Antibody mutations against a PqqD family protein

An asparagine in a short loop between a strand and a helix marks this site on a PqqD family protein from Bacteriovoracales. The binder is an antibody Fv, numbered sequentially along each chain. All structures and binding outcomes here come from computation, and none is measured.

Target: MANEGSHLGGNMLTKVGKLKTAEENGPIILENAEGKNYEVNSVIAFVWGKLDGATTDDKISEELSTIAQIENKEAQNVVTEAIKALQDVELVEAQA

Starting design: VH: QVQLVQSGAEVKKPGASVKVSCKASGYTFTSFNLHWVRQAPGQGLEWIGKIYAGTGNTHFNQKFEDRATLTVDRSTSTVYMELSSLRSEDTAVYYCAKLSFSSRNYWGQGTTVTVSS VL: DIQMTQSPSSLSASVGDRVTITCRTSGNIIAGWAWYQQKPGKAPKLLIYNTYNLEDAVPSRFSGSGSGTDYTLTISSLQPEDFATYYCQHQDLYTVTFGGGTKVEIK

Predicted structure:
């Protein structure tokens, strides 16, 4: 069974941590596994929410392109940078 | 090449409305948002709102939500911004722009709207 | 929503100076960040998109960074053509916000 469009090598990414609060017009707060809180914008929250260990970053990019109405290449760049930022603060991990 | 060409300058009295057009070319018009941004003399940039040309769906800066209307004519690849109940503080250059998260942004040449008694 | 404040509102500098302009935010991790240059009578020109990426044909003396709540534009060695007003921009899924602007003037 072939992996669907993985370009992160053989490892899929999955979100870790939890959403602490997301009120209308309020801050979106994500808590990592170490208990540290991060306020994020809606683009970061969207990408984080799609990282489930099975959804490829190509698919996330297509969905972002649709919801934000931007070119797919632009969405790919945004998703790549969002994932790096989320990894840097331990809100994403590679799934074995 | 992407081009955004706007209608000409307008002079209006307080209480009137103004409708500015923006004709787009050089890209798939119905696949992207067009944005409106204004700049009063000596002031910074102020985002008014956006319209998705494919469906006509809009989002606005809350400040303008009650007075601004965005519409689209897909047959001419043209977006319209209408601002009603004009006040002297609405005097500004109004820009349409194709804004994106991560790549080239394109701006129209600007349309000066002057509101004076 | 993410709140932001651009500083300084103006600065005076000499050719060759290192110039840093900051937008501070309520958020720690933000996508959709950009920097614009604007000269009088002209539309804004994109310099930096997605926090770090230079737009084509923008000189390498311009750089962007984001660290925690600080998003900065740096001009490593100011040139005569760099005297202008600079704006940060934040774009999330539905809305766009511009910073108040920073006018860079010749000393």
């Amino acid at each position: 069974m072939a992996n669907e469009g993985s370009h992160l090598g053989g490892n899929m990414l999955t979100k870790v941590g939890k959403l602490k609060t997301a009120e209308e017009n309020g801050p979106i707060i994500l808590e990592n596994a170490e208990g540290k809180n991060y306020e994020v914008n809606s683009v970061i929250a969207f990408v984080w929410g799609k990282l489930d260990g099975a959804t490829t970053d190509d698919k996330i990019s297509e969905e972002l392109s649709t919801i934000a109405q931007i070119e797919n290449k632009e969405a790919q760049n945004v998703v790549t940078e969002a994932i790096k930022a989320l990894q840097d603060v331990e809100l994403v991990e590679a799934q074995a | 090449q992407v081009q955004l060409v706007q209608s000409g300058a307008e002079v209006k009295k307080p209480g009137a409305s103004v409708k500015v057009s923006c004709k787009a070319s050089g890209y798939t018009f119905t696949s992207f948002n067009l944005h409106w941004v204004r700049q009063a003399p000596g002031q910074g940039l102020e985002w008014i709102g956006k319209i998705y040309a494919g469906t006509g769906n809009t989002h606005f800066n809350q400040k303008f939500e009650d007075r601004a209307t965005l519409t689209v004519d897909r047959s001419t690849s043209t977006v319209y911004m209408e601002l009603s109940s004009l006040r002297s503080e609405d005097t500004a250059v109004y820009y349409c722009a194709k804004l994106s998260f991560s790549s080239r942004n394109y701006w129209g040449q600007g349309t000066t709207v002057t509101v004076s008694s | 929503d993410i709140q932001m404040t651009q500083s300084p509102s103006s600065l005076s500098a000499s050719v060759g100076d290192r110039v840093t302009i900051t937008c501070r935010t309520s958020g720690n991790i933000i996508a959709g960040w950009a920097w614009y240059q604007q000269k009088p009578g002209k539309a804004p020109k994109l310099l930096i998109y997605n926090t770090y990426n230079l737009e084509d044909a923008v000189p390498s003396r311009f750089s962007g960074s984001g660290s925690g709540t600080d998003y900065t534009l740096t001009i490593s060695s100011l040139q005569p053509e760099d005297f202008a007003t600079y704006y940060c921009q934040h774009q999330d899924l539905y809305t766009v916000t511009f910073g108040g602007g920073t006018k860079v003037e010749i000393k």

Initially, light-chain CDR-L1 pairs backbone to backbone with target E39 and N41, while heavy-chain F101 lies against target V43, A68, I70 and V78. Each trial is compared with the template, the best design so far.

1. Q: What do light-chain G27K, I30N and Q91L do? A: They are predicted to be strongly deleterious. In the template, I30 rests against target N41, while G27 and Q91 hardly reach the target. The variant has no reliable pose, so the cause is unclear. The starting design remains the template.

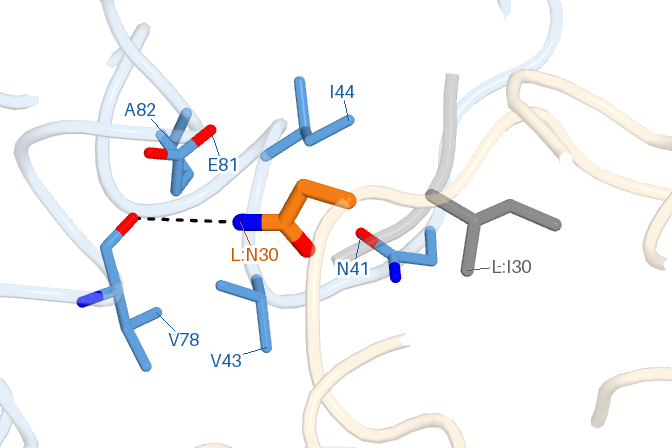
Light-chain I30N near target N41, V43 and I44, with the old side chain gray, the new one orange and target residues blue. Only one of the repeated predictions is pictured each time, with dashes for its possible hydrogen bonds; a bond that most other predictions lack is treated as absent in the text.

2. Q: How do heavy-chain S100N and light-chain L93R fare? A: The pair is predicted to be strongly deleterious and is dropped. S100 hydrogen-bonds to target E74, and L93 lies against target S42, V43 and I67. No dependable pose emerges, but a charged arginine plausibly suits that largely nonpolar patch poorly.

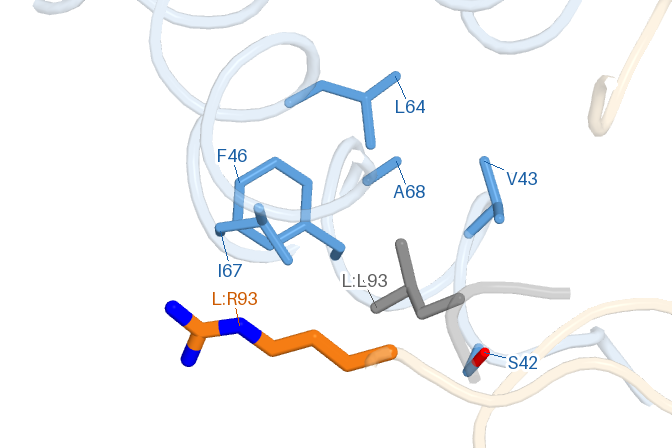
Light-chain L93R near target S42, V43 and I67.

3. Q: What follows from heavy-chain F32N with light-chain N28L? A: This combination is predicted to be beneficial and becomes the template. L28 keeps the contact with target Y38 and backbone pairing with E39, adding V40, V89 and pairing with N41. It partly takes over from light-chain I29, and leucine seems suited to these nonpolar neighbors. Heavy-chain N32 largely lets go of target E71, while the CDR-H3 backbone gains bonds to E74. Neither mutation is tested alone.

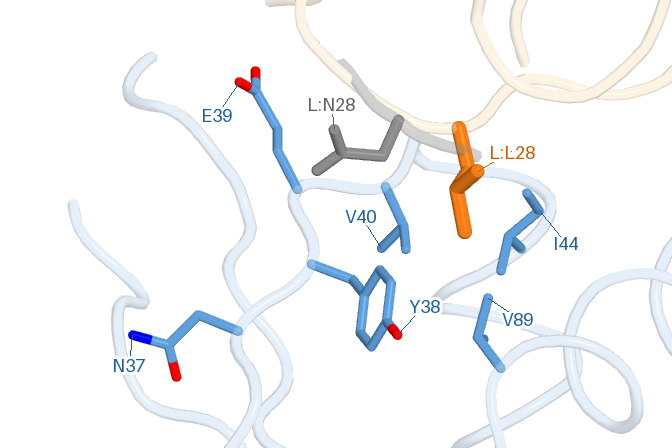
Light-chain N28L near target Y38, E39, V40 and V89.

4. Q: What about heavy-chain S100T and F101M in CDR-H3? A: They are predicted to be deleterious and are not kept. Position 100 only grazes target E74 with either residue. M101 retains target E74 and V78 but loses V43 and I70, suggesting that methionine fills this hydrophobic patch less well than an aromatic ring.

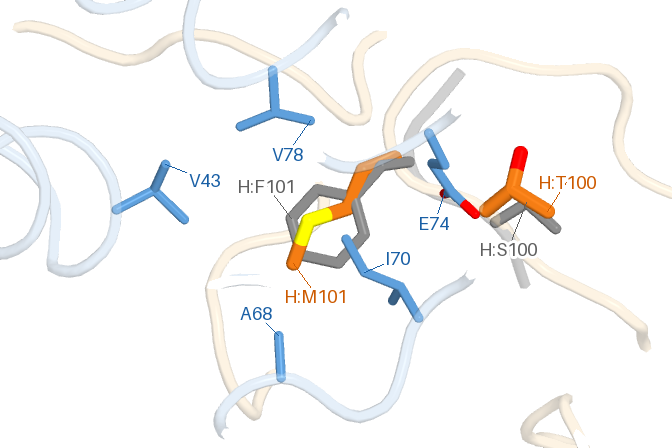
Heavy-chain F101M and S100T near target V43, I70, E74 and V78.

5. Q: How do heavy-chain S31Y and F101T compare? A: The effect is predicted to be strongly deleterious, so the template stands. T101 hydrogen-bonds to target E74 but gives up the ring's packing against V43, I70 and V78, probably a poor exchange. Position 31 goes from brushing target Q69 and E71 to no stable contact.

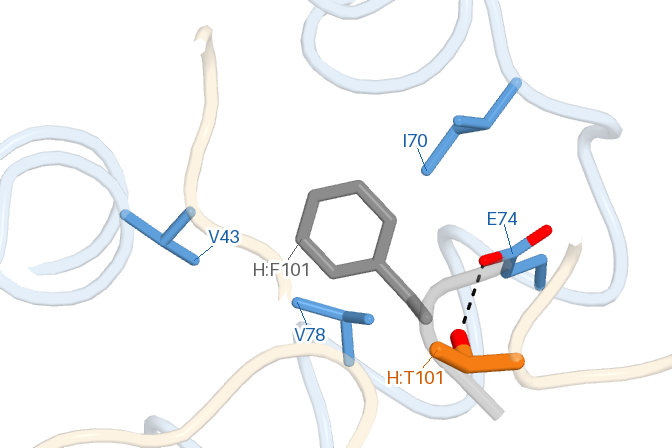
Heavy-chain F101T near target V43, I70, E74 and V78.

6. Q: What happens with light-chain I30T and Y94W? A: Together they are predicted to be beneficial, and both enter the template. T30 keeps isoleucine's contacts with target I44, E81 and A82, adds V43, and hydrogen-bonds to the A82 backbone. W94 touches target I67 less than tyrosine does, and heavy-chain S103 gains a bond to target E74. A smaller branched residue may fit better at 30, though the credit cannot be divided.

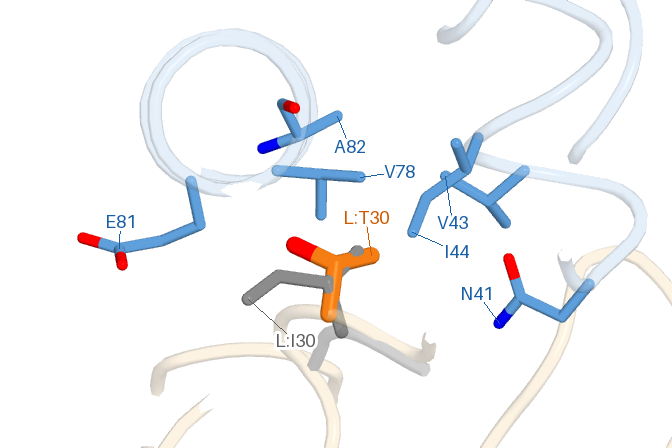
Light-chain I30T near target V43, I44, E81 and A82.

7. Q: What comes of heavy-chain S31Y and N33R with light-chain I29F? A: The set is predicted to be strongly deleterious and is discarded. In the template, N33 bonds to the target Q69 backbone, I29 sits against target N41, and S31 skims target E71. All the replacements are bulkier and may crowd the interface, but no trustworthy pose confirms this.

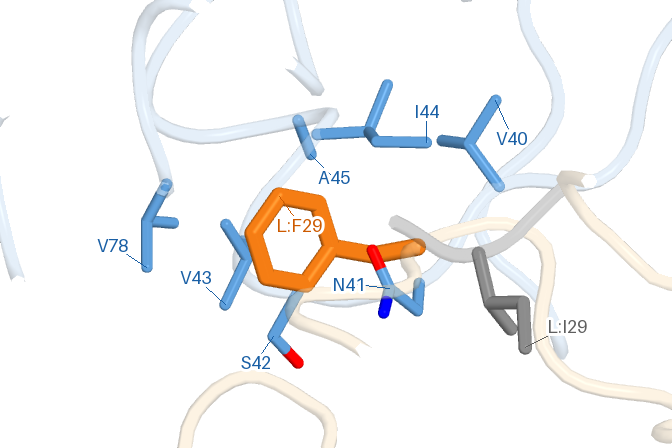
Light-chain I29F laid onto the earlier design's pose, near target V40, N41 and I44.

8. Q: What if heavy-chain F101D joins light-chain N50Q and D92N? A: The result is predicted to be strongly deleterious, with no reliable pose, and the template stays. F101D puts a charge where the ring meets target I70 and V78. D92N may weaken hydrogen bonds to target N41, S42 and the S42–V43 backbone, since acidic side chains suit a helix's start. N50Q lengthens a residue bonded to target N77.

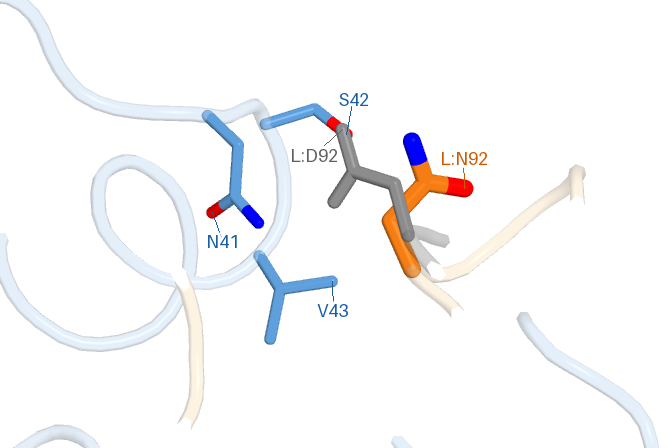
Light-chain D92N near target N41, S42 and V43.

9. Q: How does serine fare in light-chain L28S and D92S? A: These mutations are predicted to be strongly deleterious and are set aside. The pose is uncertain, but serine is probably too small to replace leucine against target Y38, V40 and V89, or to reproduce aspartate's bonds around N41 and S42.

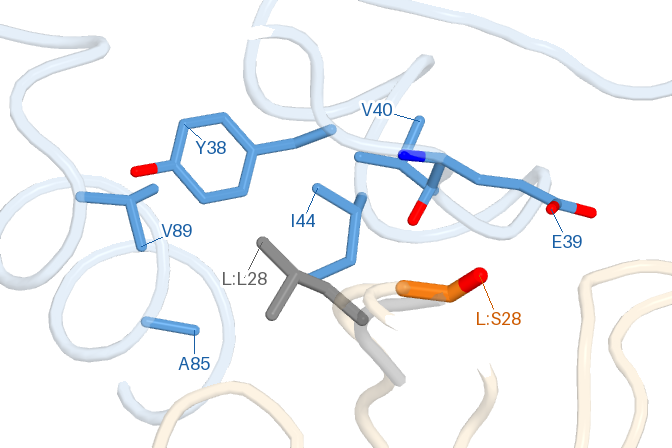
Light-chain L28S near target Y38, V40 and V89.

10. Q: What do heavy-chain S31H and N57D do alongside light-chain A31L? A: They are predicted to be neutral, leaving the template unchanged. D57 turns a faint contact with target Q69 into a hydrogen bond, and light-chain L31 adds target N77 to V78 and E81. Heavy-chain H31 stays peripheral. Losses elsewhere, including the bond from heavy-chain S103 to target E74, may offset the gains.

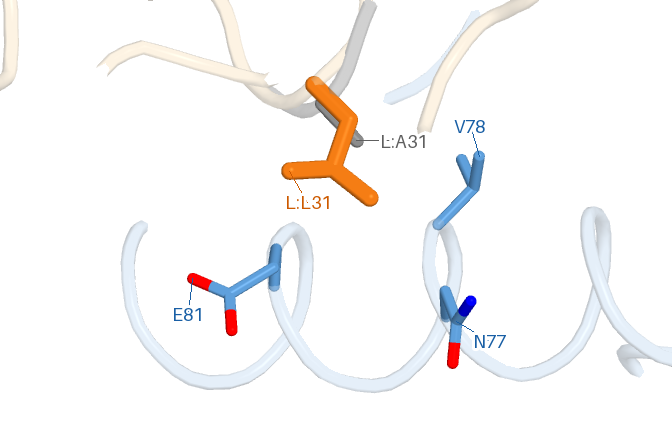
Light-chain A31L near target N77, V78 and E81.

11. Q: What is the effect of heavy-chain S100G with light-chain G27D? A: It is predicted to be strongly deleterious, and neither is retained. Glycine lacks the hydroxyl through which S100 bonds to target E74 in this template. D27 gains backbone pairing with target E39, but light-chain S26 loses its bond to that residue. An aspartate so near a glutamate may also be unfavorable.

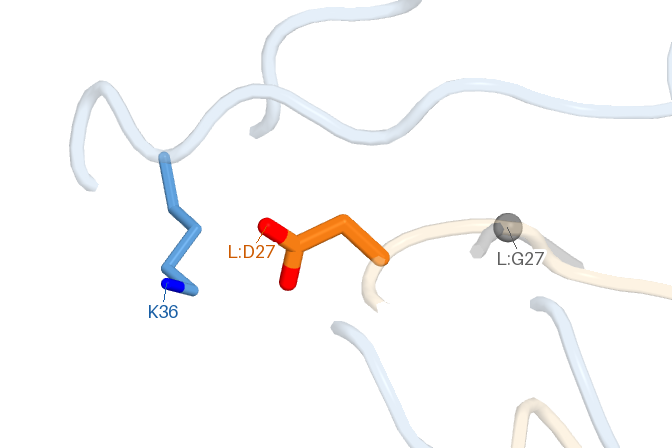
Light-chain G27D near target K36, with the old binder laid onto the new pose.

12. Q: How do heavy-chain N33S and T55S fare with light-chain L28N? A: The trio is predicted to be strongly deleterious and is not adopted. S33 preserves the bond to the target Q69 backbone, but S55 loses threonine's bond to Q69. N28 keeps pairing with target E39 while losing Y38, V40, V89 and the N41 pairing, again suggesting that this position needs a hydrophobic side chain.

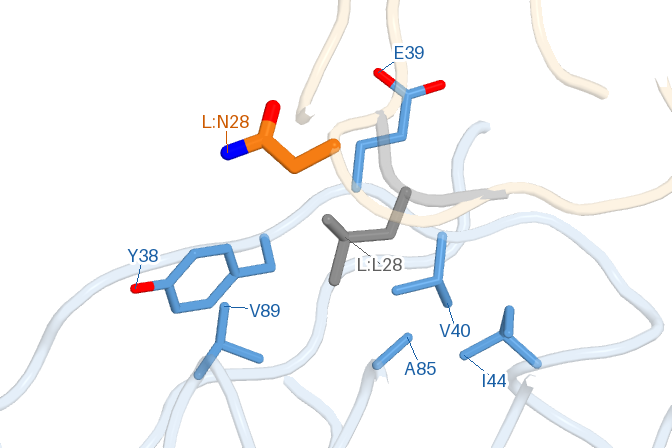
Light-chain L28N near target Y38, E39, V40 and V89.

13. Q: What changes with heavy-chain S31T and light-chain H90Q? A: The exchange is predicted to be neutral, and the template holds. T31 gains a hydrogen bond to target E71, while Q90 gives up histidine's bond and packing with target N41. The effects may cancel, or both may be small.

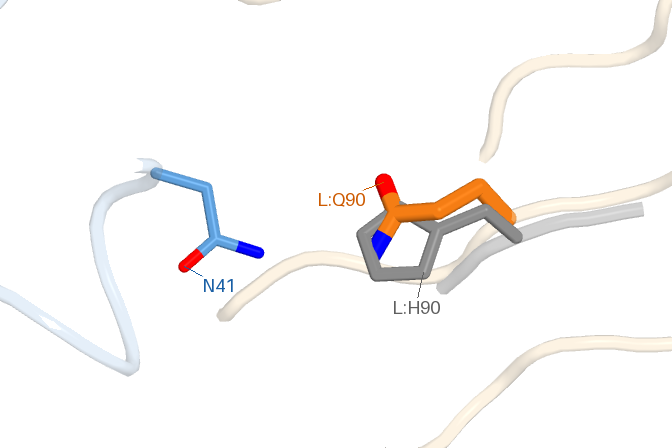
Light-chain H90Q beside target N41.

14. Q: What about the conservative light-chain mutations L28I and D92E? A: They are predicted to be deleterious and are left out. I28 keeps the backbone pairing but trades target V40 for I44. The longer E92 still bonds to target S42 but loses the bonds to N41 and the V43 backbone. Shape and reach seem to matter even when chemistry is conserved.

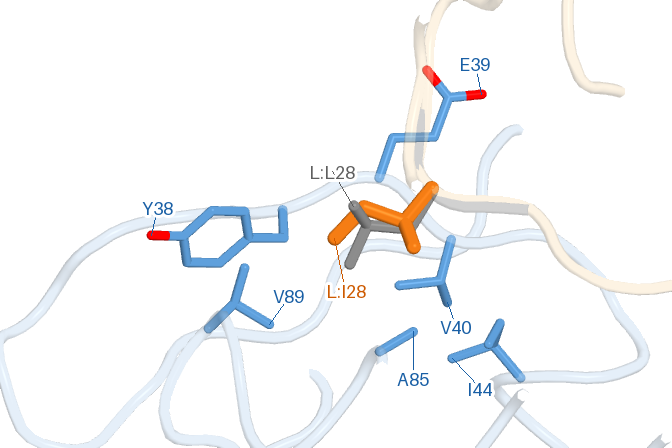
Light-chain L28I near target Y38, V40, I44 and V89.

15. Q: What results from heavy-chain T55S with light-chain T30V and A31L? A: The change is predicted to be beneficial, giving a new template. V30 stays against target I44, E81 and A82 but loses V43 and the A82 bond, so that bond appears dispensable. L31 adds target N77, and S55 here keeps the bond to target Q69. Fuller nonpolar packing along the helix may help, although A31L and T55S each also occur in unimproved variants.

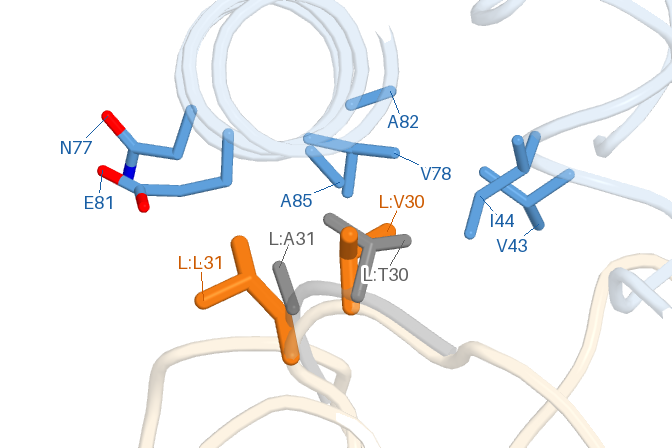
Light-chain T30V and A31L near target I44, N77, V78, E81 and A82.

16. Q: What does heavy-chain S102I do with light-chain L28N and I29K? A: This set is predicted to be strongly deleterious and is not carried forward. No credible pose is found. Isoleucine cannot make serine's side-chain bond to target N77, N28 probably forfeits packing with target V40 and V89, and K29 brings a charge beside target N41.

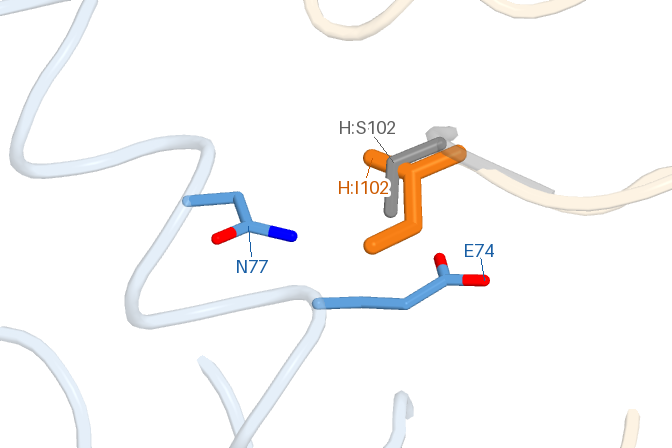
Heavy-chain S102I laid onto the earlier design's pose, near target E74 and N77.

The best design comes from trial 15. It carries heavy-chain F32N and T55S and light-chain N28L, I30V, A31L and Y94W, and is predicted to bind far better than the start, with a confidently modelled interface.

Final design: VH: QVQLVQSGAEVKKPGASVKVSCKASGYTFTSNNLHWVRQAPGQGLEWIGKIYAGSGNTHFNQKFEDRATLTVDRSTSTVYMELSSLRSEDTAVYYCAKLSFSSRNYWGQGTTVTVSS VL: DIQMTQSPSSLSASVGDRVTITCRTSGLIVLGWAWYQQKPGKAPKLLIYNTYNLEDAVPSRFSGSGSGTDYTLTISSLQPEDFATYYCQHQDLWTVTFGGGTKVEIK

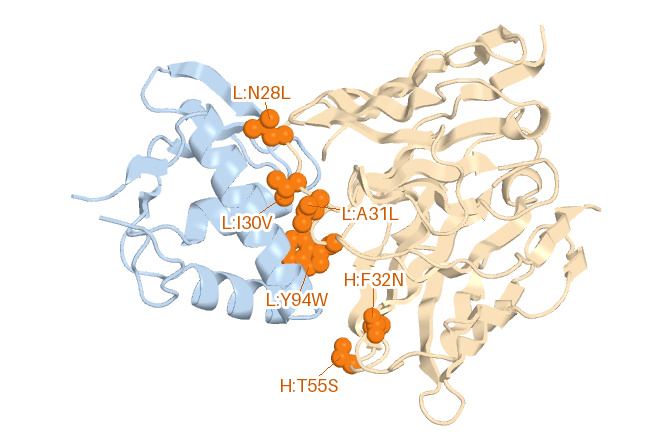
The final complex, with the target pale blue, the binder pale orange and side chains that differ from the start as orange spheres.

What does this target want? The predictions favor light-chain leucine at 28, packed against target V40 and V89 with its backbone paired to E39 and N41. They favor a compact branched residue at light-chain 30 against target I44, E81 and A82, and accommodate leucine at 31 beside V78. Light-chain D92 suits the start of the target helix at S42 and V43, with nonpolar L93 alongside.

On the heavy chain, the predictions favor aromatic F101 against target V43, I70 and V78, with nearby serines bonding to E74 and N77, and small polar residues facing Q69. They disfavor variants that replace heavy-chain F101 or light-chain D92, or that put polar residues at light-chain 28. Extra hydrogen bonds at the rim do not by themselves promise better predicted binding. Because every trial combines mutations, these preferences remain inferences.